# Antibody Fv variants against a DUF5666 domain

The target was the DUF5666 domain-containing protein of Chenggangzhangella methanolivorans.

Target sequence: MRSSLKLAAFSAVIATPALAHHGWSAYDSSKAFVIEGPVVESSYSNPHGSVFLQHGGQRWEAVLAPPSRMSARGLKEEDIAVGKTVKVEGYPSNRTKNEMRVERITAGGKTVELR

Starting Fv, with heavy (HC) and light (LC) chains each numbered sequentially: VH: QVQLQQSGPGLVKPSGTLSLTCAVSGASSSKFALWSWVRQSPGRGLEWIGGIHSEEETEYSPSLKSRVTMSVDQPKNQFSLHLTSVTAADTAVYYCARTEELKYYWGQGTLVTVSS VL: DIQLTQSPSSLSVSVGDRVTITCRASQAISHLLAWYQQKPGKAPKLLLYAANKLQSGVPSRFSGSGSGTDFTLTISSLQPEDFATYYCQHEGSGYFFGGGTKVEIK

A model of the two together, with the target as the first chain:
């Protein structure tokens, strides 16, 4: 016997608000994965940092934390400069292809928790 | 384009609570934002009060931390400020602001006067 | 806490002048500094972020430099619409503003 019936239908949210960005719930925590490689492009700015990496022949955005959190936890702008090798662990976006949100990053000889 | 519309009383009694709301309208393509409240005393400089990072992490100015709370009400598209135990020193123009990826939005400001 | 000290507090200048405003942080803040322009009765307008990156739509006569503790905003040739008050702001923990620099017509 299969478990419960699922109600698959969602009413489309009409005129959805521009404010509604969900933090970690917009990412699939059941599909944790790792990308390691040289930084192709990066940013260290509000509202969040990013690194771009090649993975599976595709360009991925790895979404980092706000600068205040990264700095407080020891991740500096130079640690994610273009050409640096980083390792990012996190979850893929539910909506955007080739995007992940990073739970932790290894860069500059250290592992920094970003959640 | 995002627009920020502020509301709330312009007069608050000493020892009372200052409460302001910032309503968001318009479409945004950004997945992340920093919401902030900033104030400016008449004829004086700007002061950051606090903010919320992507609806998860709240950060308050150290000098106001004991008296301030902020919240986001996603169903209503509203970002709110509450500042308790106000004195005349809290008289200021209050701005809400939203920082998105490479985009910055400010409300028009609300003058709040603390007076009996 | 990080304090930002702007100098000068005010300037009297003429159209066409090169204007330089400084902002000094009490501790190193990397490149995490923004510059704002504010005119009376208006909300602040972002000019530069990350110390030297020009916000979209801001004229190229505005430029920024510095990292660590010492930062500079430069207006290469002042225009009539540039008379305003300018603020620096730390883009990190505390988001502190400088005290402002009022740029006035001579």
């Amino acid at each position: 016997m299969r478990s419960s019936l699922k109600l698959a239908a969602f009413s489309a949210v009409i005129a959805t608000p521009a404010l509604a960005h969900h933090g970690w719930s917009a990412y699939d925590s059941s599909k944790a994965f790792v990308i390691e490689g040289p930084v192709v492009e990066s940013s260290y700015s509000n509202p969040h940092g990013s690194v771009f990496l090649q993975h599976g022949g595709q360009r991925w955005e790895a979404v980092l934390a706000p600068p205040s959190r990264m700095s407080a936890r020891g991740l500096k702008e130079e640690d994610i400069a273009v050409g640096k090798t980083v390792k990012v662990e996190g979850y893929p976006s539910n909506r955007t292809k080739n995007e992940m949100r990073v739970e932790r990053i290894t860069a500059g000889g250290k592992t920094v928790e970003l959640r | 384009q995002v627009q920020l519309q502020q509301s709330g009383p312009g007069l608050v009694k000493p020892s009372g609570t200052l409460s302001l709301t910032c309503a968001v309208s318009g479409a945004s393509s950004s997945k992340f934002a920093l919401w902030s409240w900033v104030r400016q005393s008449p004829g004086r400089g700007l002061e950051w009060i606090g903010g919320i990072h992507s609806e998860e992490e709240t950060e308050y100015s150290p000098s106001l931390k004991s008296r301030v709370t902020m919240s986001v009400d996603q169903p209503k598209n509203q970002f709110s400020l509450h500042l308790t135990s106000v004195t005349a020193a809290d008289t200021a123009v209050y701005y809400c602001a939203r920082t998105e990826e490479l985009k910055y939005y400010w409300g028009q400001g609300t003058l709040v006067t603390v007076s009996s | 806490d990080i304090q930002l000290t702007q100098s000068p507090s005010s300037l009297s200048v003429s159209v066409g002048d090169r204007v330089t405003i400084t902002c000094r942080a009490s501790q190193a803040i990397s490149h995490l500094l923004a510059w704002y322009q504010q005119k009376p009765g208006k909300a602040p307008k972002l000019l530069l972020y990350a110390a030297n990156k020009l916000q979209s739509g801001v004229p190229s006569r505005f430029s920024g430099s510095g990292s660590g503790t010492d930062f500079t905003l430069t207006i290469s040739s002042l225009q009539p619409e540039d008379f305003a008050t300018y603020y620096c702001q730390h883009e990190g923990s505390g988001y502190f503003f400088g005290g402002g620099t009022k740029v006035e017509i001579k």

All structures and binding effects described here were computed, and none has been tested by experiment.

## HC CDR1 and CDR3

The first mutant combined HC K31R in CDR1 with HC R98F in CDR3. The lysine formed a salt bridge with target E99, while the arginine had no stable contact. The predicted effect was strongly negative, and no reliable pose emerged. Replacing a charged residue with an aromatic ring may have disturbed the base of CDR3, but neither swap was tested alone.

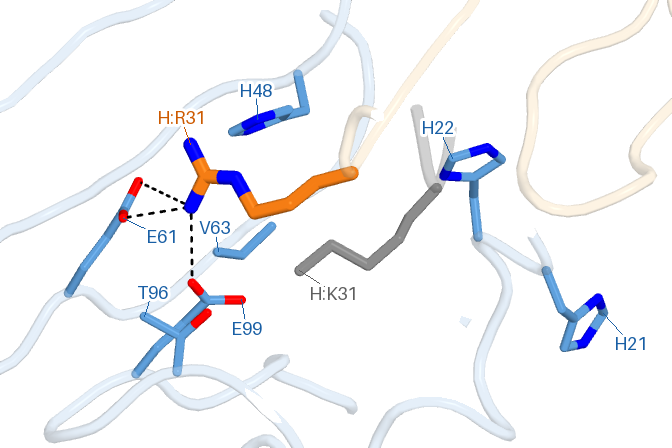
HC K31R near target E99, E61 and H48, with the old side chain gray, the new one orange and target residues blue. The close-ups each come from a single predicted structure, whose polar contacts are dashed; the description keeps to bonds found in a majority of the models.

HC E100S shortened a CDR3 glutamate that only grazed target N46 and P47. Predicted affinity was lower. Serine still brushed P47, but the pose moved: HC T99 left target N46, and HC E101 lost its packing on P47 and its hydrogen bond to H48. The glutamate probably helped position its neighbors.

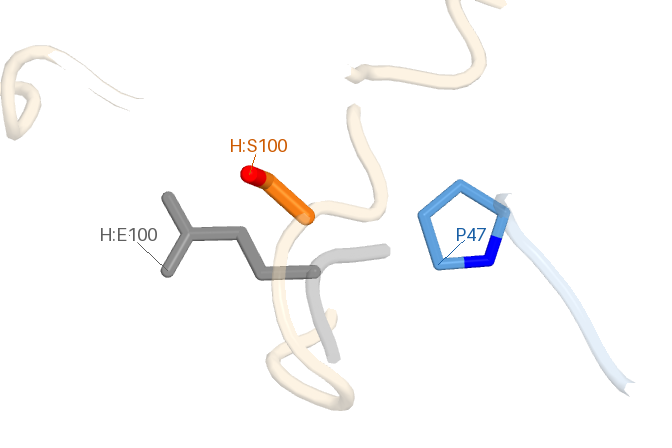
HC E100S beside target P47.

HC W35Y was paired with HC E101N. The CDR1 tryptophan had no persistent target contact. The glutamate lay against target P47 and H48 and hydrogen-bonded to H48, close to the like charge of target E61. The calculation heavily disfavored this mutant and could not place it with confidence. Asparagine may have been too short to reach H48, though the ring swap could also have been responsible.

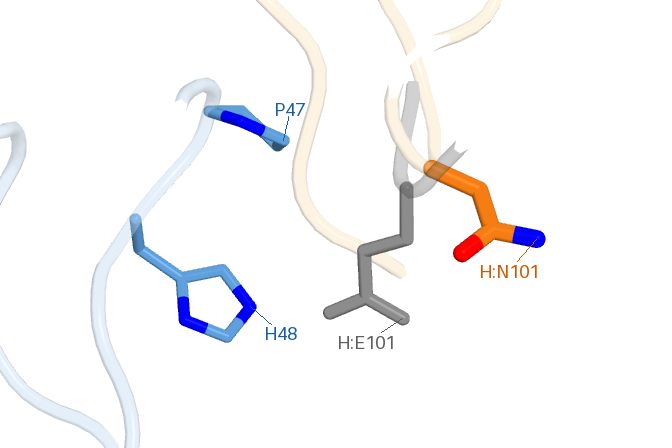
HC E101N near target P47 and H48, with the mutant laid onto the parent's pose.

## HC CDR2 and the LC contacts

HC H53Y, in CDR2, came together with LC H31R, in CDR1. The HC histidine rested on target P66, and the LC histidine hydrogen-bonded to target E77. The pair was predicted to improve binding and became the parent. Tyrosine covered target P47 and H48 as well as P66, although HC F32 gave up P47, and arginine formed a salt bridge with E77. Broader ring packing and charge pairing could each have helped.

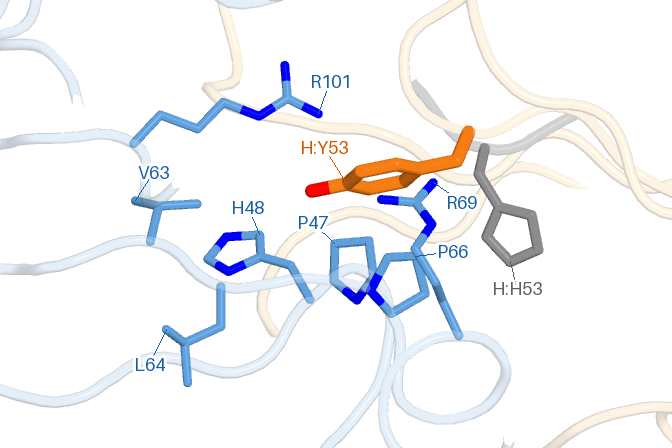
HC H53Y among target P47, H48 and P66.

HC Y53L then replaced that ring, which spanned target P47, H48 and P66, with a branched aliphatic side chain. The predicted effect was negative. Leucine kept only P66, and in the altered pose HC E101 came away from P47. Prolines pack well against flat aromatic faces, and tyrosine seemed better able than leucine or histidine to reach both.

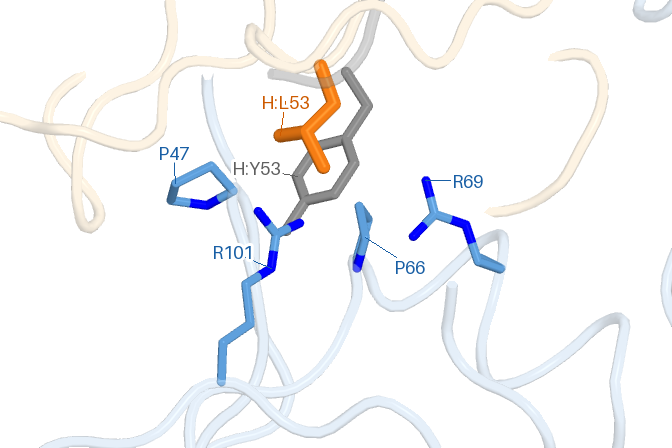
HC Y53L near target P47 and P66, with the parent laid onto the mutant's pose.

LC Y95E exchanged a CDR3 tyrosine that hydrogen-bonded to target N46. It was predicted to impair binding. Glutamate found no lasting partner, and new packing of HC L34 on N46 did not compensate. The shorter, charged side chain probably could not stand in for the tyrosine hydroxyl.

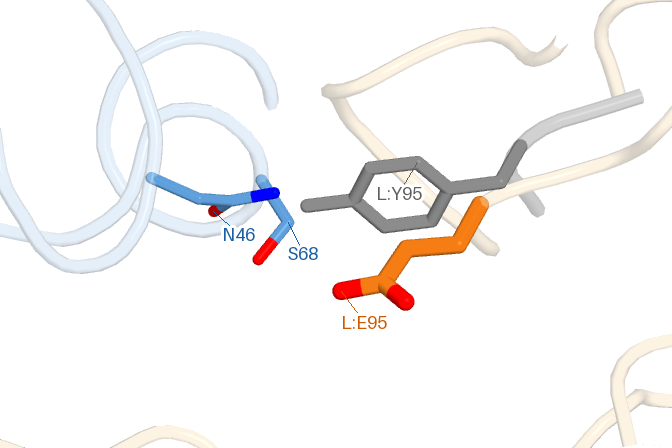
LC Y95E near target N46 and S68.

## HC loops around target P47 and R69

HC E100Y put a ring in place of the glutamate at the edge of target P47. Predicted affinity was much lower. Tyrosine made no steady contact, and the Fv shifted. HC Y53 lost target H48 and HC E101 lost P47, although HC F32 regained P47 and the salt bridge to target R101 passed from HC E56 to HC E57. As with serine, the cost appeared to come through displaced neighbors.

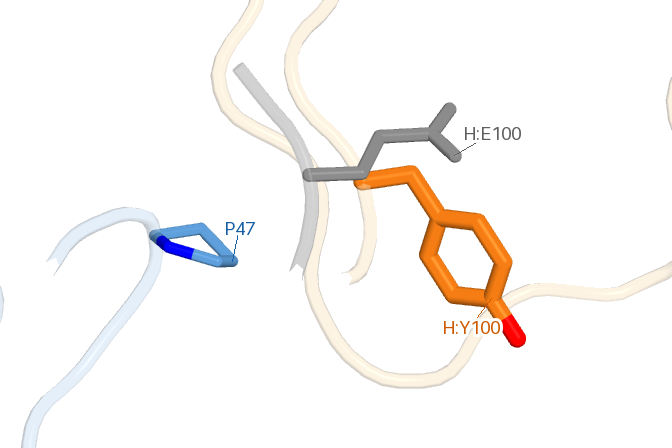
HC E100Y beside target P47.

HC E57D shortened the CDR2 acid that paired with target R69. Predicted binding was essentially unchanged, and the parent was retained. Aspartate kept the salt bridge and also packed against R69, while HC E56 lost its bridge to target R101. Either length of acid apparently served here.

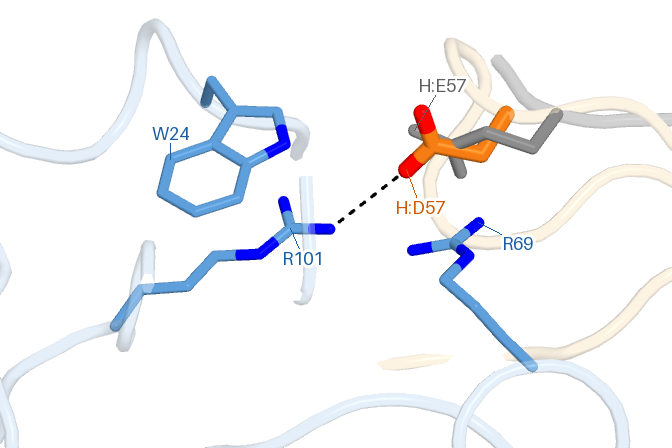
HC E57D near target R69, R101 and W24.

HC A33V enlarged a CDR1 alanine that made only glancing contact with target P47. The calculation favored it, and it was carried forward. Valine was no more engaged with P47, but the pose adjusted so that HC L34 packed on target N46 and framework HC Q74 hydrogen-bonded to target H22. The branched side chain may have helped indirectly by reseating the loop.

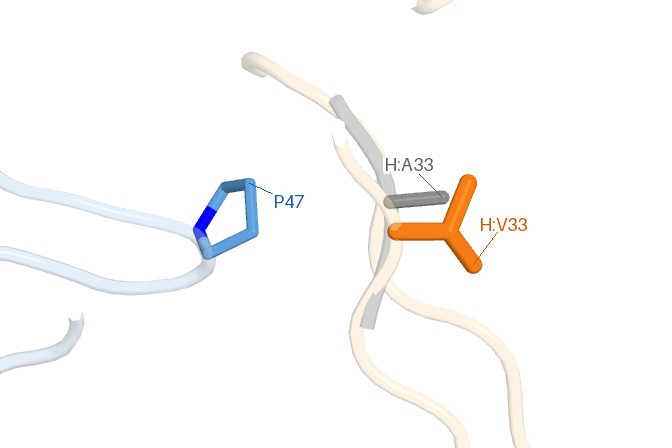
HC A33V beside target P47.

HC W35Y was next made alone, the tryptophan still having no stable target contact. It was predicted to destabilize the complex severely. Tyrosine did not engage the target either, but the pose changed. HC Y53 lost target P47 and HC Q74 lost H22, while HC E55 gained packing on G23 and HC E59 a hydrogen bond to S68. In this parent, the smaller ring probably altered how the loops were supported.

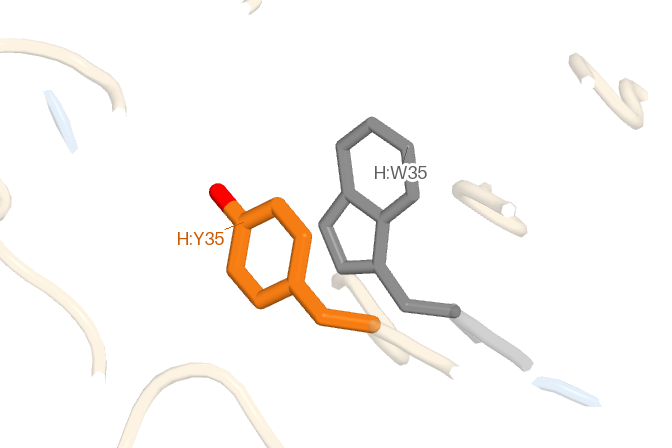
HC W35Y, with no target residue close enough to be drawn.

## HC CDR1 and CDR2 with the LC loops

One mutant combined HC F32L, HC E56D and LC R31W. The phenylalanine nestled among target Y27, H48, V63 and R101, the glutamate formed salt bridges with R69 and R101, and the LC arginine paired with E77. The predicted effect was strongly negative. Leucine kept only H48 and R101, tryptophan merely packed on E77, and HC L34 left target N46 as the pose moved. Aspartate preserved both bridges and added a hydrogen bond to target W24. The reduced packing at HC 32 was a plausible cause, though it was not isolated.

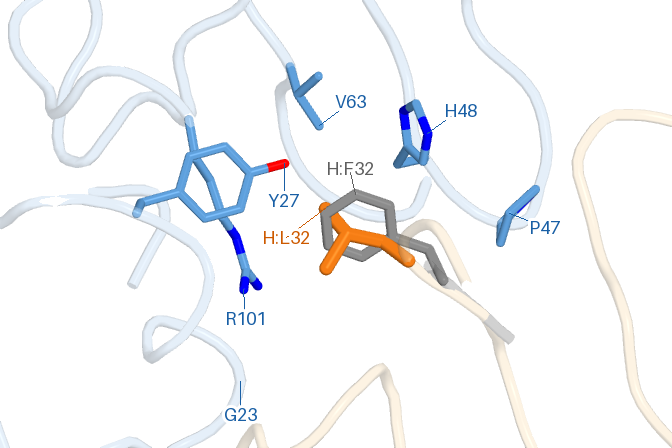
HC F32L among target Y27, H48, V63 and R101.

HC E56G, HC E59L and LC A51V were also made together. HC E56 bridged target R69 and R101, HC E59 skimmed target S68, and the alanine in LC CDR2 had no steady contact. Predicted affinity was higher, and this mutant became the parent. Glycine only brushed target I14, leucine still skimmed S68, and valine made no stable contact.

In the new pose, HC F32 packed on target P47, HC Y53 hydrogen-bonded to N46 and HC E55 packed on G23. Along with the HC E56 bridges, the LC R31 bridge to target E77 disappeared, as did hydrogen bonds from HC Q74 to H22 and from the LC E91 backbone to N46. Glycine's flexibility may have let CDR2 settle differently, but no single swap could be credited.

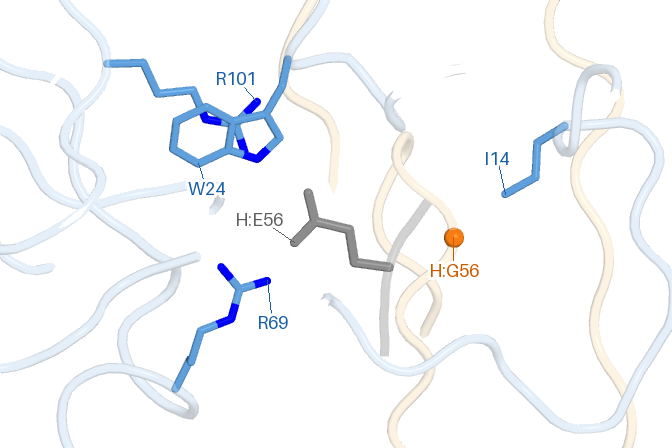
HC E56G near target I14, W24, R69 and R101.

HC W35Y was made on this parent too, where the tryptophan again lacked a steady target contact. The swap was predicted to stabilize the complex and was kept. The pose shifted, but tyrosine gained no partner, so the contacts did not explain the reversal. Its effect apparently depended on the three swaps just adopted.

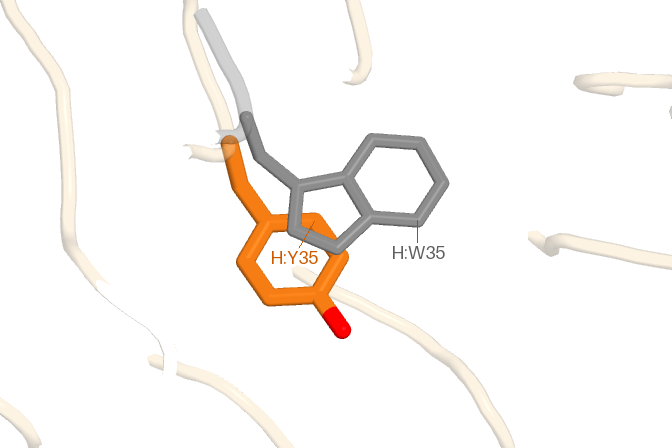
HC W35Y, without any target residue near enough to show.

## HC and LC CDR3

HC E101Q removed the charge from the glutamate that packed on target P47 and H48, hydrogen-bonded to H48 and sat near E61. The predicted effect was neutral, so the parent stayed. Glutamine kept the hydrogen bond but not the packing. Relief of repulsion from target E61 may have offset that loss.

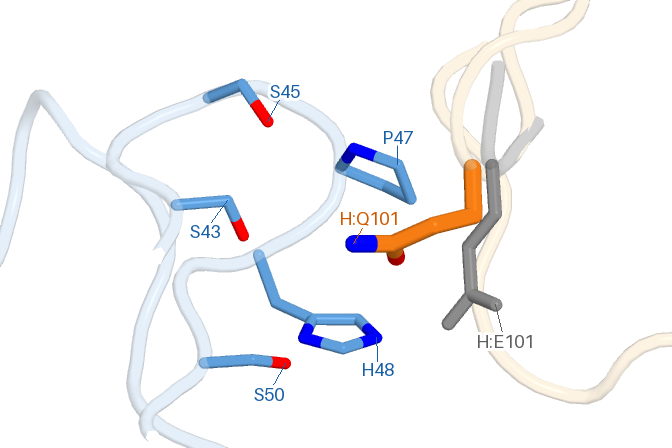
HC E101Q near target P47 and H48.

LC G92R introduced a long, charged side chain at a glycine that lightly touched target P67 and S68. It was predicted to impair binding sharply. Arginine found no stable partner, and the pose moved: LC L32 lost target P67, while LC E91 gained contacts with S45 and N46. The loop probably needed glycine's small size or backbone freedom.

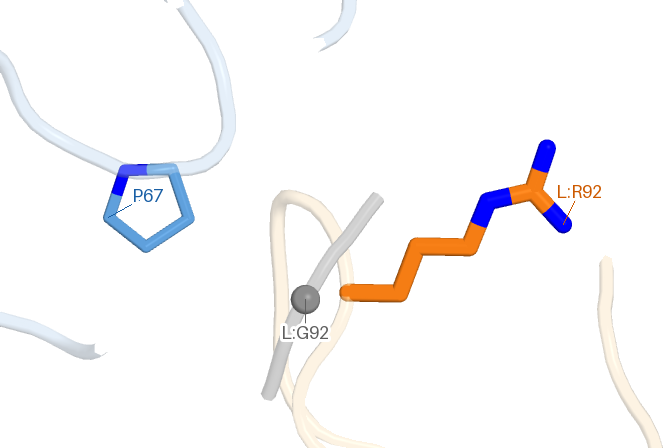
LC G92R beside target P67.

## The resulting interface

The best design carried HC A33V, W35Y, H53Y, E56G and E59L, with LC H31R and A51V. Its predicted binding was far better than that of the starting Fv, and its interface was modeled with confidence.

Its sequence was: VH: QVQLQQSGPGLVKPSGTLSLTCAVSGASSSKFVLYSWVRQSPGRGLEWIGGIYSEGETLYSPSLKSRVTMSVDQPKNQFSLHLTSVTAADTAVYYCARTEELKYYWGQGTLVTVSS VL: DIQLTQSPSSLSVSVGDRVTITCRASQAISRLLAWYQQKPGKAPKLLLYAVNKLQSGVPSRFSGSGSGTDFTLTISSLQPEDFATYYCQHEGSGYFFGGGTKVEIK

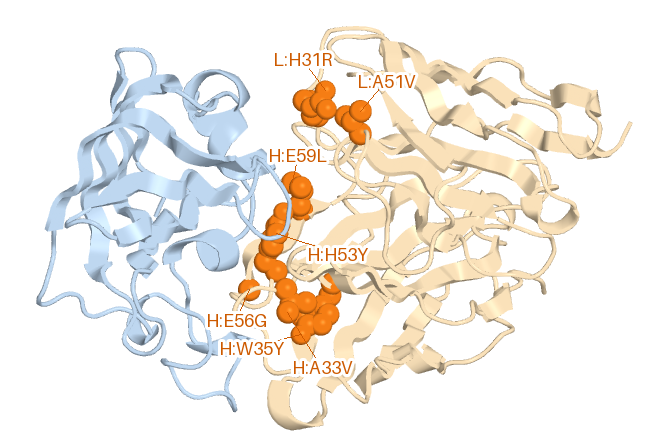
The whole final complex, with the target pale blue, the binder pale orange and side chains that differ from the start as orange spheres.

The predictions favored a binder centered on target N46, P47 and H48. They supported an aromatic ring at HC 32, reaching on to target Y27, V63 and R101, and tyrosine at HC 53, spanning P47 and P66. Target N46 took hydrogen bonds from HC Y53 and LC Y95 and packing from HC L34, while H48 accepted glutamate or glutamine at HC 101. LC L32 covered target S45 and P67.

Complementary charges lined the rim: HC K31 met target E99, HC E55 met R101, and either acid at HC 57 suited R69. The salt bridges of HC E56 and LC R31 could be given up in the right combination.

The calculation argued against leucine at HC 53, glutamate at LC 95, arginine at LC 92, and serine or tyrosine in place of HC E100. Positions with little target contact still mattered: valine was favored at HC 33, and tyrosine at HC 35 only once HC E56G, HC E59L and LC A51V were in place.